Client: The target is the dimerisation/phosphoacceptor domain-containing protein of a Chloroflexota signal transduction histidine kinase, possibly just one domain: MTDKLMRCATHILDSASNLLHNADDAILTPPQLKSICALHDVAERLMQECEQLQADPLPDAILRVEHRLRNTLTSLRGYSKFLASERMGPLSREQHLDLLRIEDGITDFIIALDKEMVKAAPGATAVA

The starting binder is a nanobody, numbered sequentially rather than by an antibody scheme: EVQLLESGGGLVQPGGSLRLSCAASGRTFNIAVMAWFRQAPGKERELVSEIFSNGRTRYADSVKGRFTISRDNSKNTLYLQMNSLKPEDTAVYYCNAERIGLGGDADYWGQGTLVTVSS

Folding the sequences together gives this model.
Amino acid sequence: MTDKLMRCATHILDSASNLLHNADDAILTPPQLKSICALHDVAERLMQECEQLQADPLPDAILRVEHRLRNTLTSLRGYSKFLASERMGPLSREQHLDLLRIEDGITDFIIALDKEMVKAAPGATAVA
Amino acid sequence: EVQLLESGGGLVQPGGSLRLSCAASGRTFNIAVMAWFRQAPGKERELVSEIFSNGRTRYADSVKGRFTISRDNSKNTLYLQMNSLKPEDTAVYYCNAERIGLGGDADYWGQGTLVTVSS
Repeated sequence: MTDKLMRCATHILDSASNLLHNADDAILTPPQLKSICALHDVAERLMQECEQLQADPLPDAILRVEHRLRNTLTSLRGYSKFLASERMGPLSREQHLDLLRIEDGITDFIIALDKEMVKAAPGATAVA
Repeated sequence: EVQLLESGGGLVQPGGSLRLSCAASGRTFNIAVMAWFRQAPGKERELVSEIFSNGRTRYADSVKGRFTISRDNSKNTLYLQMNSLKPEDTAVYYCNAERIGLGGDADYWGQGTLVTVSS
């Protein structure tokens, strides 16, 4: 279950790392580079949150961290969309593809998270 | 897998117009970018225009203002409207698509359609 979350987080971090490590292939402005570094830092935070969740033995662990995970995903999407807007300068095709890979990973993460939230409270009577 | 089929090429006089189509079929989910490339005889293949899944479009400088790329999401079809055609636009035009995702990235090409601009 958390294996899917971990795989999505890994995909996001790999894509952010490609974006950061390929900076020499294009002329980046200092604000672009700063934003890419921030995006990478948030992707690392998502990975750390998933690792902490995986290590938690309690069955309700995901319920306690859900809002933190969603906030981290919101930050990731914000940086990704800001960079893709090119308001801070143009990006290469490969850089745009890395940002789209990140967006795809965020979407898959949210789907997997929603499924885990249902499982964590399945048939716990909504009323009882 | 994704299969790409181009159509709409042909012979046209300078100043004329053509509309190229590229129909995508098969596993078409998560296509992040679709593009038109062209290759003139004796030259390297070059990007003409591309459209990303977020709607952003880009054009080679040589075609800006004359060519328009668009995508019909309901039909998985890419279009290139080519106006004010010049002899320099003569080339084989190729459709390209790149899929992304956890199942792996993949790059797909059509077989090409010939555009000849000649008086």

How does it sit?

Consultant: All structures and binding changes here are computed predictions, not observations. The nanobody meets a mostly helical surface. Its A32, V33, F52 and I100 cover a patch formed by target R93, H96, L97, L100 and R101, while its L102 reaches target H11. Salt bridges join binder E50 to target R93, binder R56 to target E86, and binder E98 and D105 to target R101. This design is our reference until a variant betters it.

Client: In CDR3, I100 rests against target L100 and R101. Does I100K push affinity up or down?

Consultant: Down, by prediction, with no reliable pose. Lysine probably suffers from bringing positive charge beside a leucine and an arginine.

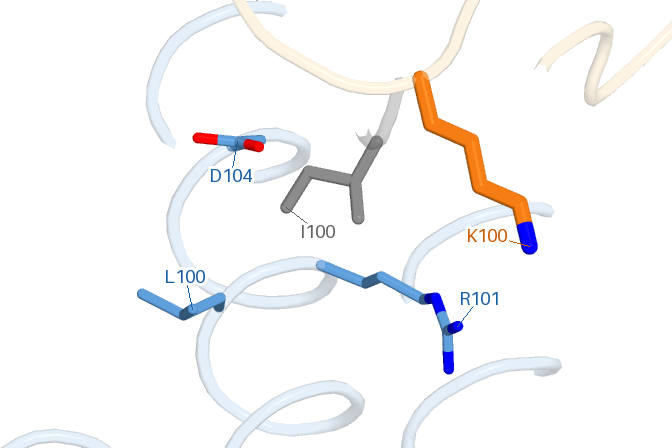
I100K beside target L100, R101 and D104, with the old side chain gray, the new one orange and target residues blue. Each close-up shows one of several predicted models, with close polar atoms joined by dashes; some don't hold up in repeat predictions, and the text doesn't count them.

Client: In CDR2, F52 lies against target R93, H96 and L100. Binder R56 pairs with target E86, touches H96 and hydrogen-bonds to the A84 and S85 backbone. How does F52S+R56N affect the favourability of binding?

Consultant: Predicted favourability goes down, and the binder's placement is uncertain. Shorter side chains plausibly sacrifice both aromatic packing and a salt bridge, though neither substitution can be blamed individually.

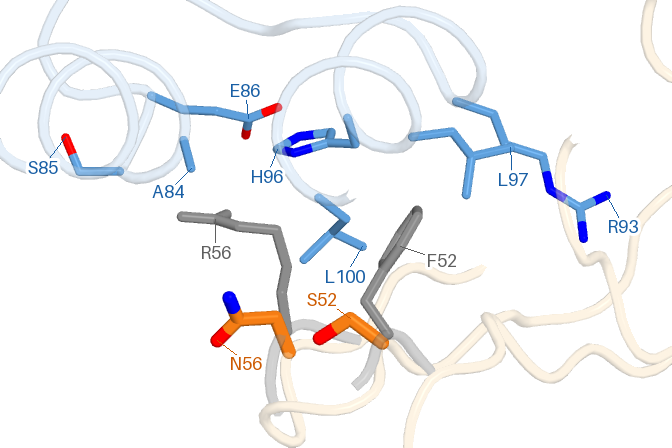
F52S+R56N laid onto the reference pose, with target A84, S85, E86, R93, H96, L97 and L100.

Client: N96 in CDR3 hydrogen-bonds to target R93. Is the N96E variant going to bind worse?

Consultant: No, it is predicted to bind better, and becomes the reference. The hydrogen bond turns into a salt bridge, suggesting that this arginine welcomes another acidic partner alongside binder E50.

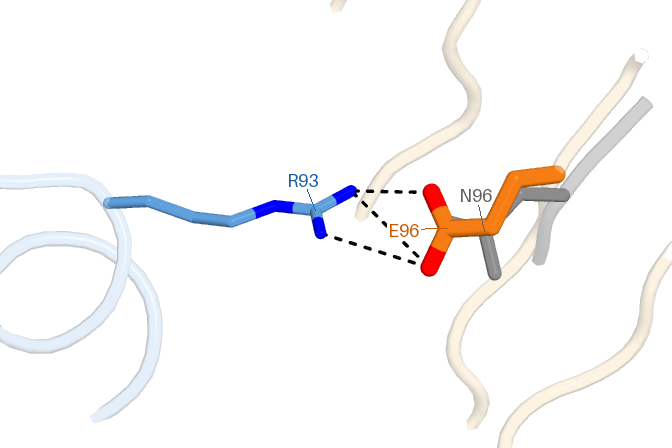
N96E beside target R93.

Client: N54 in CDR2 grazes target A84 and L100, while A106 in CDR3 has no lasting contact. Is N54D+A106G a stronger binder than the reference?

Consultant: Yes, stronger as modelled, so both substitutions carry forward. D54 hydrogen-bonds to target H96 and sits against L100, while binder G106 makes no steady contact. The new bond may help, but neither substitution is tested alone.

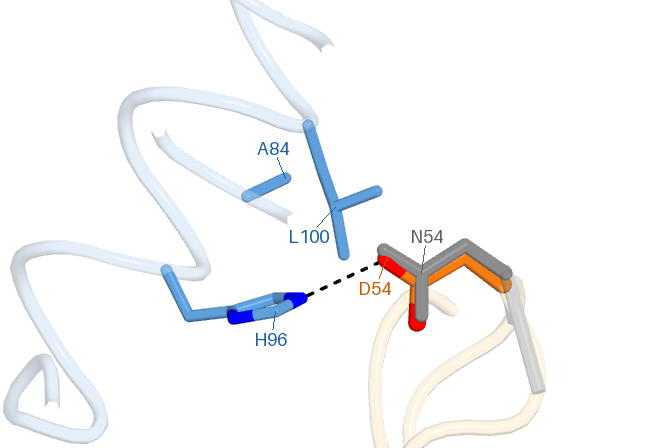
N54D beside target A84, H96 and L100.

Client: A32 in CDR1 now only brushes target L97 and L100. True or false: A32S would outperform the reference.

Consultant: False, it is expected to underperform badly, and no dependable pose emerges. A hydroxyl may be costly to bury beside leucines, although such light contacts hardly explain so large a loss.

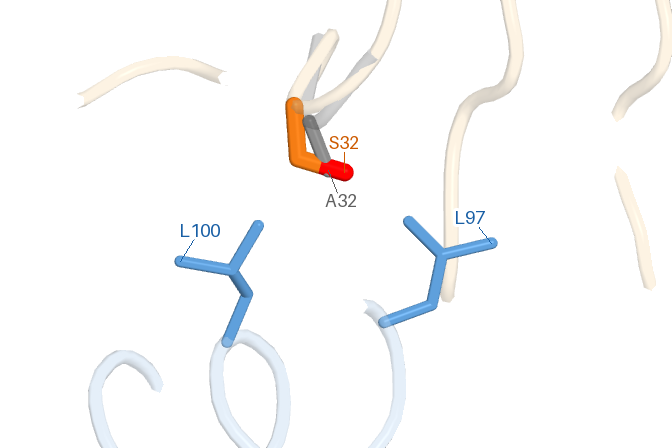
A32S laid onto the reference pose, with target L97 and L100.

Client: L102 in CDR3 leans on target H11. Is binding lower or higher after L102V?

Consultant: Lower, the prediction says. Valine gives up that packing and merely skims target D104 and D108. Leucine's longer reach probably fits this spot better.

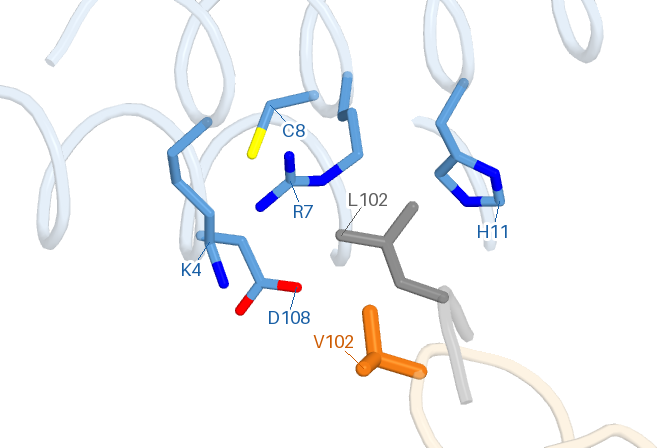
L102V beside target K4, R7, C8, H11 and D108.

Client: V33 in CDR1 nestles against target R93 and L97. In your opinion, does V33M move affinity up or down?

Consultant: Far down, as computed, leaving no trustworthy pose. The longer methionine may crowd a space that suits compact valine.

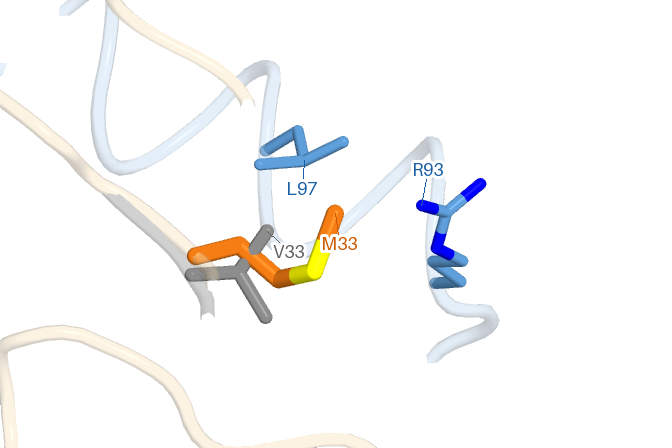
V33M beside target R93 and L97.

Client: In the reference, N30 of CDR1 hydrogen-bonds to target D104. What does N30Y do to the thermodynamic favourability of binding?

Consultant: It drops sharply in the prediction. Tyrosine makes only glancing contact with target D104, so the ring apparently offers nothing to replace the hydrogen bond.

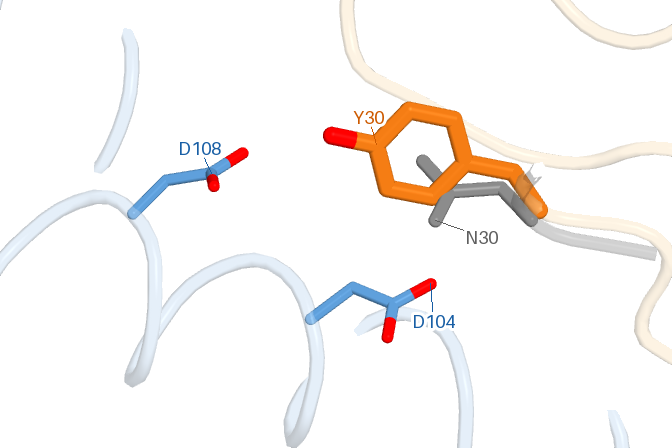
N30Y beside target D104 and D108.

Client: E98 in CDR3 forms a salt bridge with target R101 but also lies near target E94. Will E98H bind worse?

Consultant: No, predicted binding is better, making this the reference. H98 packs against target L97, while binder F52 loses its contact with that leucine. Relieving repulsion between the glutamates, together with the new packing, probably outweighs the lost bridge.

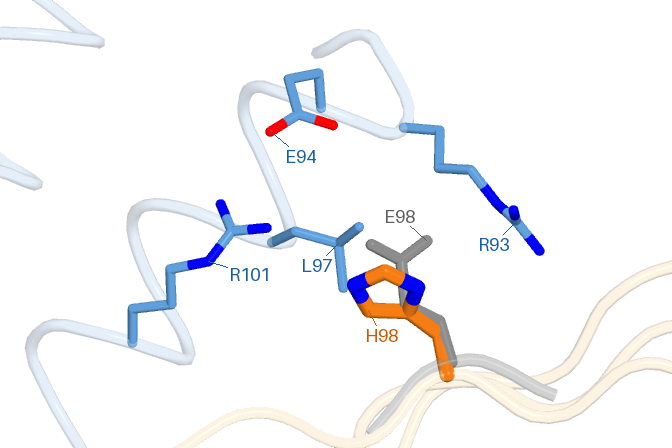
E98H beside target R93, E94, L97 and R101.

Client: Binder E96 pairs with target R93, and binder L102 now touches target K4, C8 and H11. Is E96L+L102V stronger than the reference?

Consultant: No, it is modelled as much weaker. L96 has no stable contact, and V102 meets target R7, C8 and H11. Binder V33 loses its packing and binder R58 its bridge to target E86, although R58 gains contact with target R93 and binder I100 with target D104. Losing the acid plausibly compounds the cost of L102V.

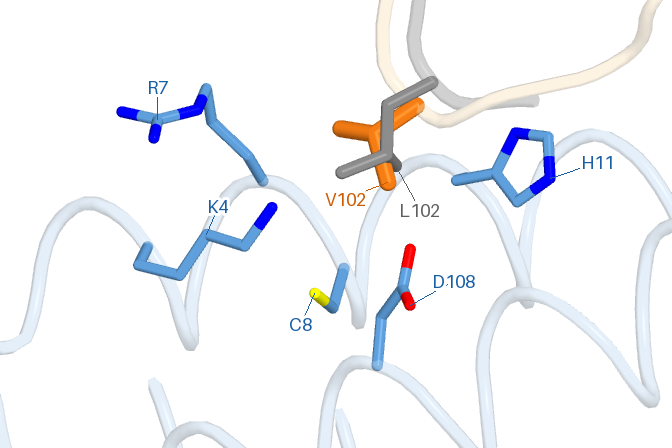
L102V, from E96L+L102V, beside target K4, R7, C8, H11 and D108.

Client: A35 in CDR1 just reaches target R93, and binder H98 rests on target L97. True or false: A35W+H98L would beat the reference.

Consultant: False, its predicted binding falls far short, with no convincing placement. Tryptophan may be too bulky near target R93, but its effect cannot be separated from that of H98L.

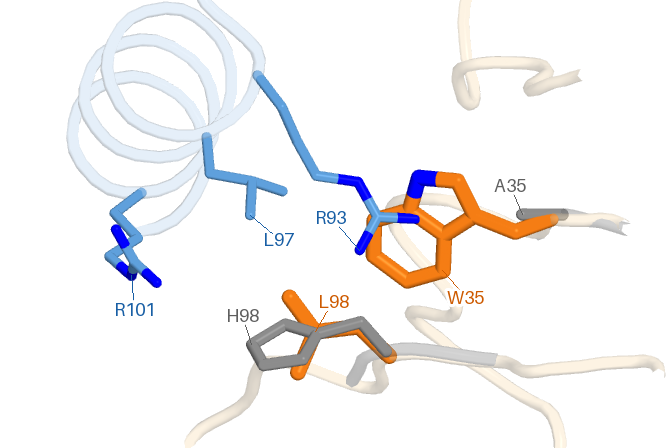
A35W+H98L laid onto the reference pose, with target R93, L97 and R101.

Client: Binder D54 hydrogen-bonds to target H96 and touches L100. Does D54Y leave binding lower or higher?

Consultant: Neither; it is predicted to be essentially the same, so D54 stays. Tyrosine keeps a hydrogen bond to target H96 and lies against A84, H96 and L100. Binder A32 gains packing with target L100, while binder R56 loses it with target H96. The hydrogen bond may matter more here than charge.

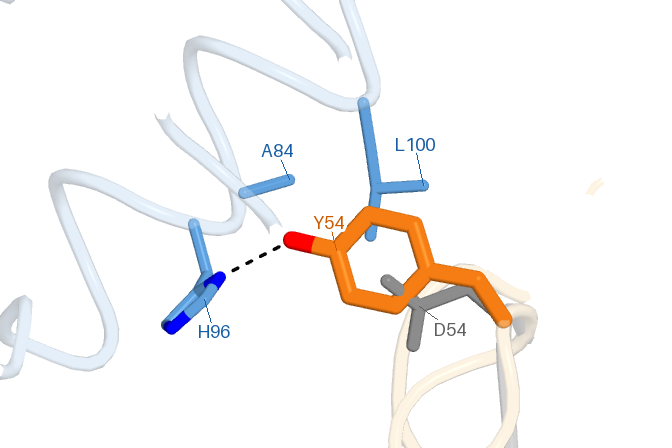
D54Y beside target A84, H96 and L100.

Client: D105 in CDR3 makes a salt bridge with target R101. Would you expect D105Y to send affinity up or down?

Consultant: Steeply down, by prediction, and the pose is unresolved. With binder E98 already replaced, this removes the remaining acidic partner of target R101, a likely reason for the loss.

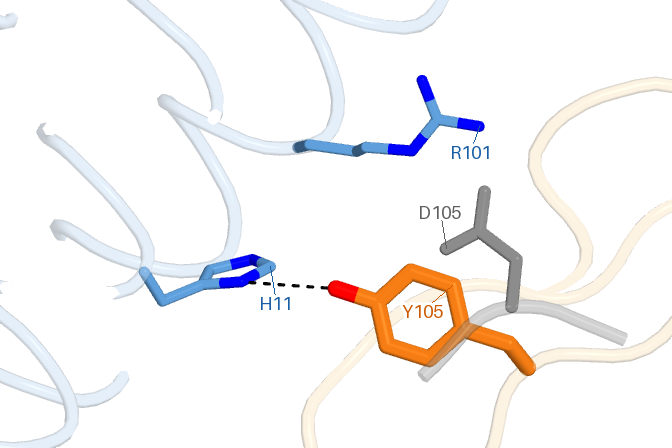
D105Y beside target H11 and R101.

Client: T57 in CDR2 has no persistent target contact. How is the favourability of binding affected by T57I?

Consultant: Computed favourability goes up, and this variant becomes the reference. Isoleucine makes no steady contact either. However, binder F52 regains target L97 and binder R58 meets target S92, while binder R56 loses its backbone bond to target A84. The benefit may come indirectly through loop shape, but the contacts do not settle it.

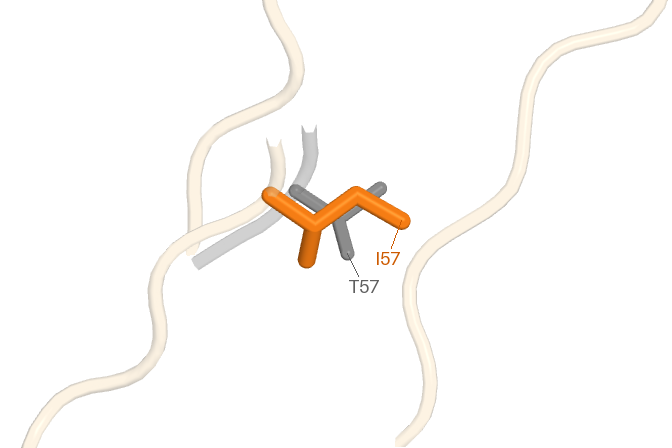
T57I, with no target residue near enough to draw.

Client: E50 in CDR2 pairs with target R93, and binder L102 sits against target K4, C8 and H11. Is E50W+L102V going to bind worse?

Consultant: Yes, far worse as modelled. Tryptophan lies against target R93 without a salt bridge, and valine touches target R7, H11 and D108. Binder R56 and I100 gain contacts, while binder R58 leaves target S92. Packing probably cannot replace the charge pair, though L102V may share the blame.

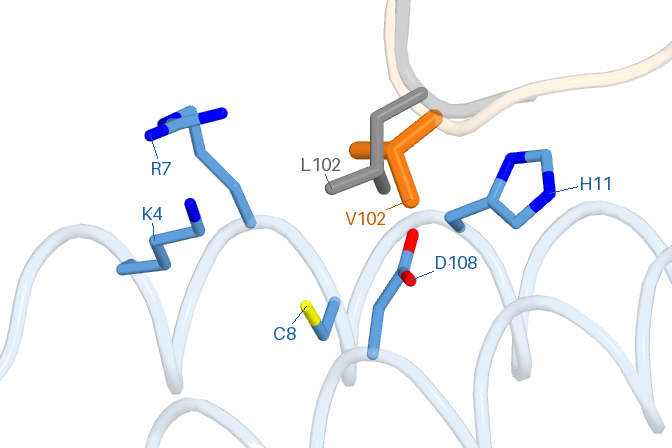
L102V, from E50W+L102V, beside target K4, R7, C8, H11 and D108.

Client: G103 in CDR3 has no regular contact with the target. Is G103I a stronger binder than the reference?

Consultant: No, it is predicted to be about equivalent, so glycine stays. Isoleucine also finds no steady partner, which may explain the tie. Binder R56 recovers its backbone bond to target A84, while binder R58 loses target S92.

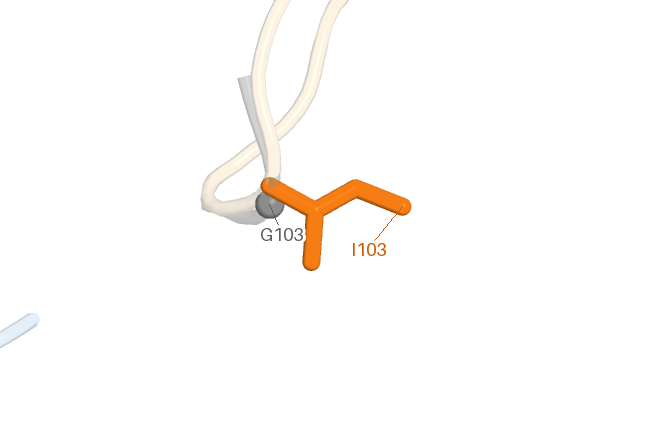
G103I, with no target residue near enough to draw.

Client: Which design comes out best overall?

Consultant: The one carrying N54D+T57I+N96E+E98H+A106G, which has a confidently modelled interface and is predicted to bind far better than the start: EVQLLESGGGLVQPGGSLRLSCAASGRTFNIAVMAWFRQAPGKERELVSEIFSDGRIRYADSVKGRFTISRDNSKNTLYLQMNSLKPEDTAVYYCEAHRIGLGGDGDYWGQGTLVTVSS

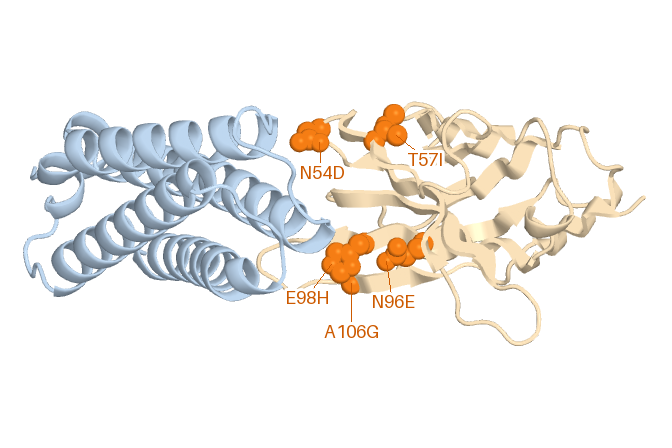
The whole final complex, with the target pale blue, the binder pale orange and side chains that differ from the start as orange spheres.

Client: What does this target want from a binder?

Consultant: The predictions favor acids facing its arginines: binder E50 and E96 at target R93, and binder D105 at target R101. Binder position 98, close to target E94, does better with histidine than glutamate.

Around target L97 and L100, they favor nonpolar binder residues of fitting size: small A32, compact V33, aromatic F52 and aliphatic I100. Leucine at binder 102 extends the interface to target H11. Binder R56 and R58 supply positive charge for target E86, and binder 54 accepts either aspartate or tyrosine as a hydrogen-bond partner for target H96. Isoleucine at binder 57 seems to help indirectly. The case for binder E50, F52 and R56 rests on contacts and paired substitutions, and that for R58 on contacts alone.

On the binder, the predictions argue against lysine at 100, serine at 32, valine at 102, extra bulk at 30, 33 and possibly 35, and trading the acids at 50, 96 or 105 for uncharged side chains.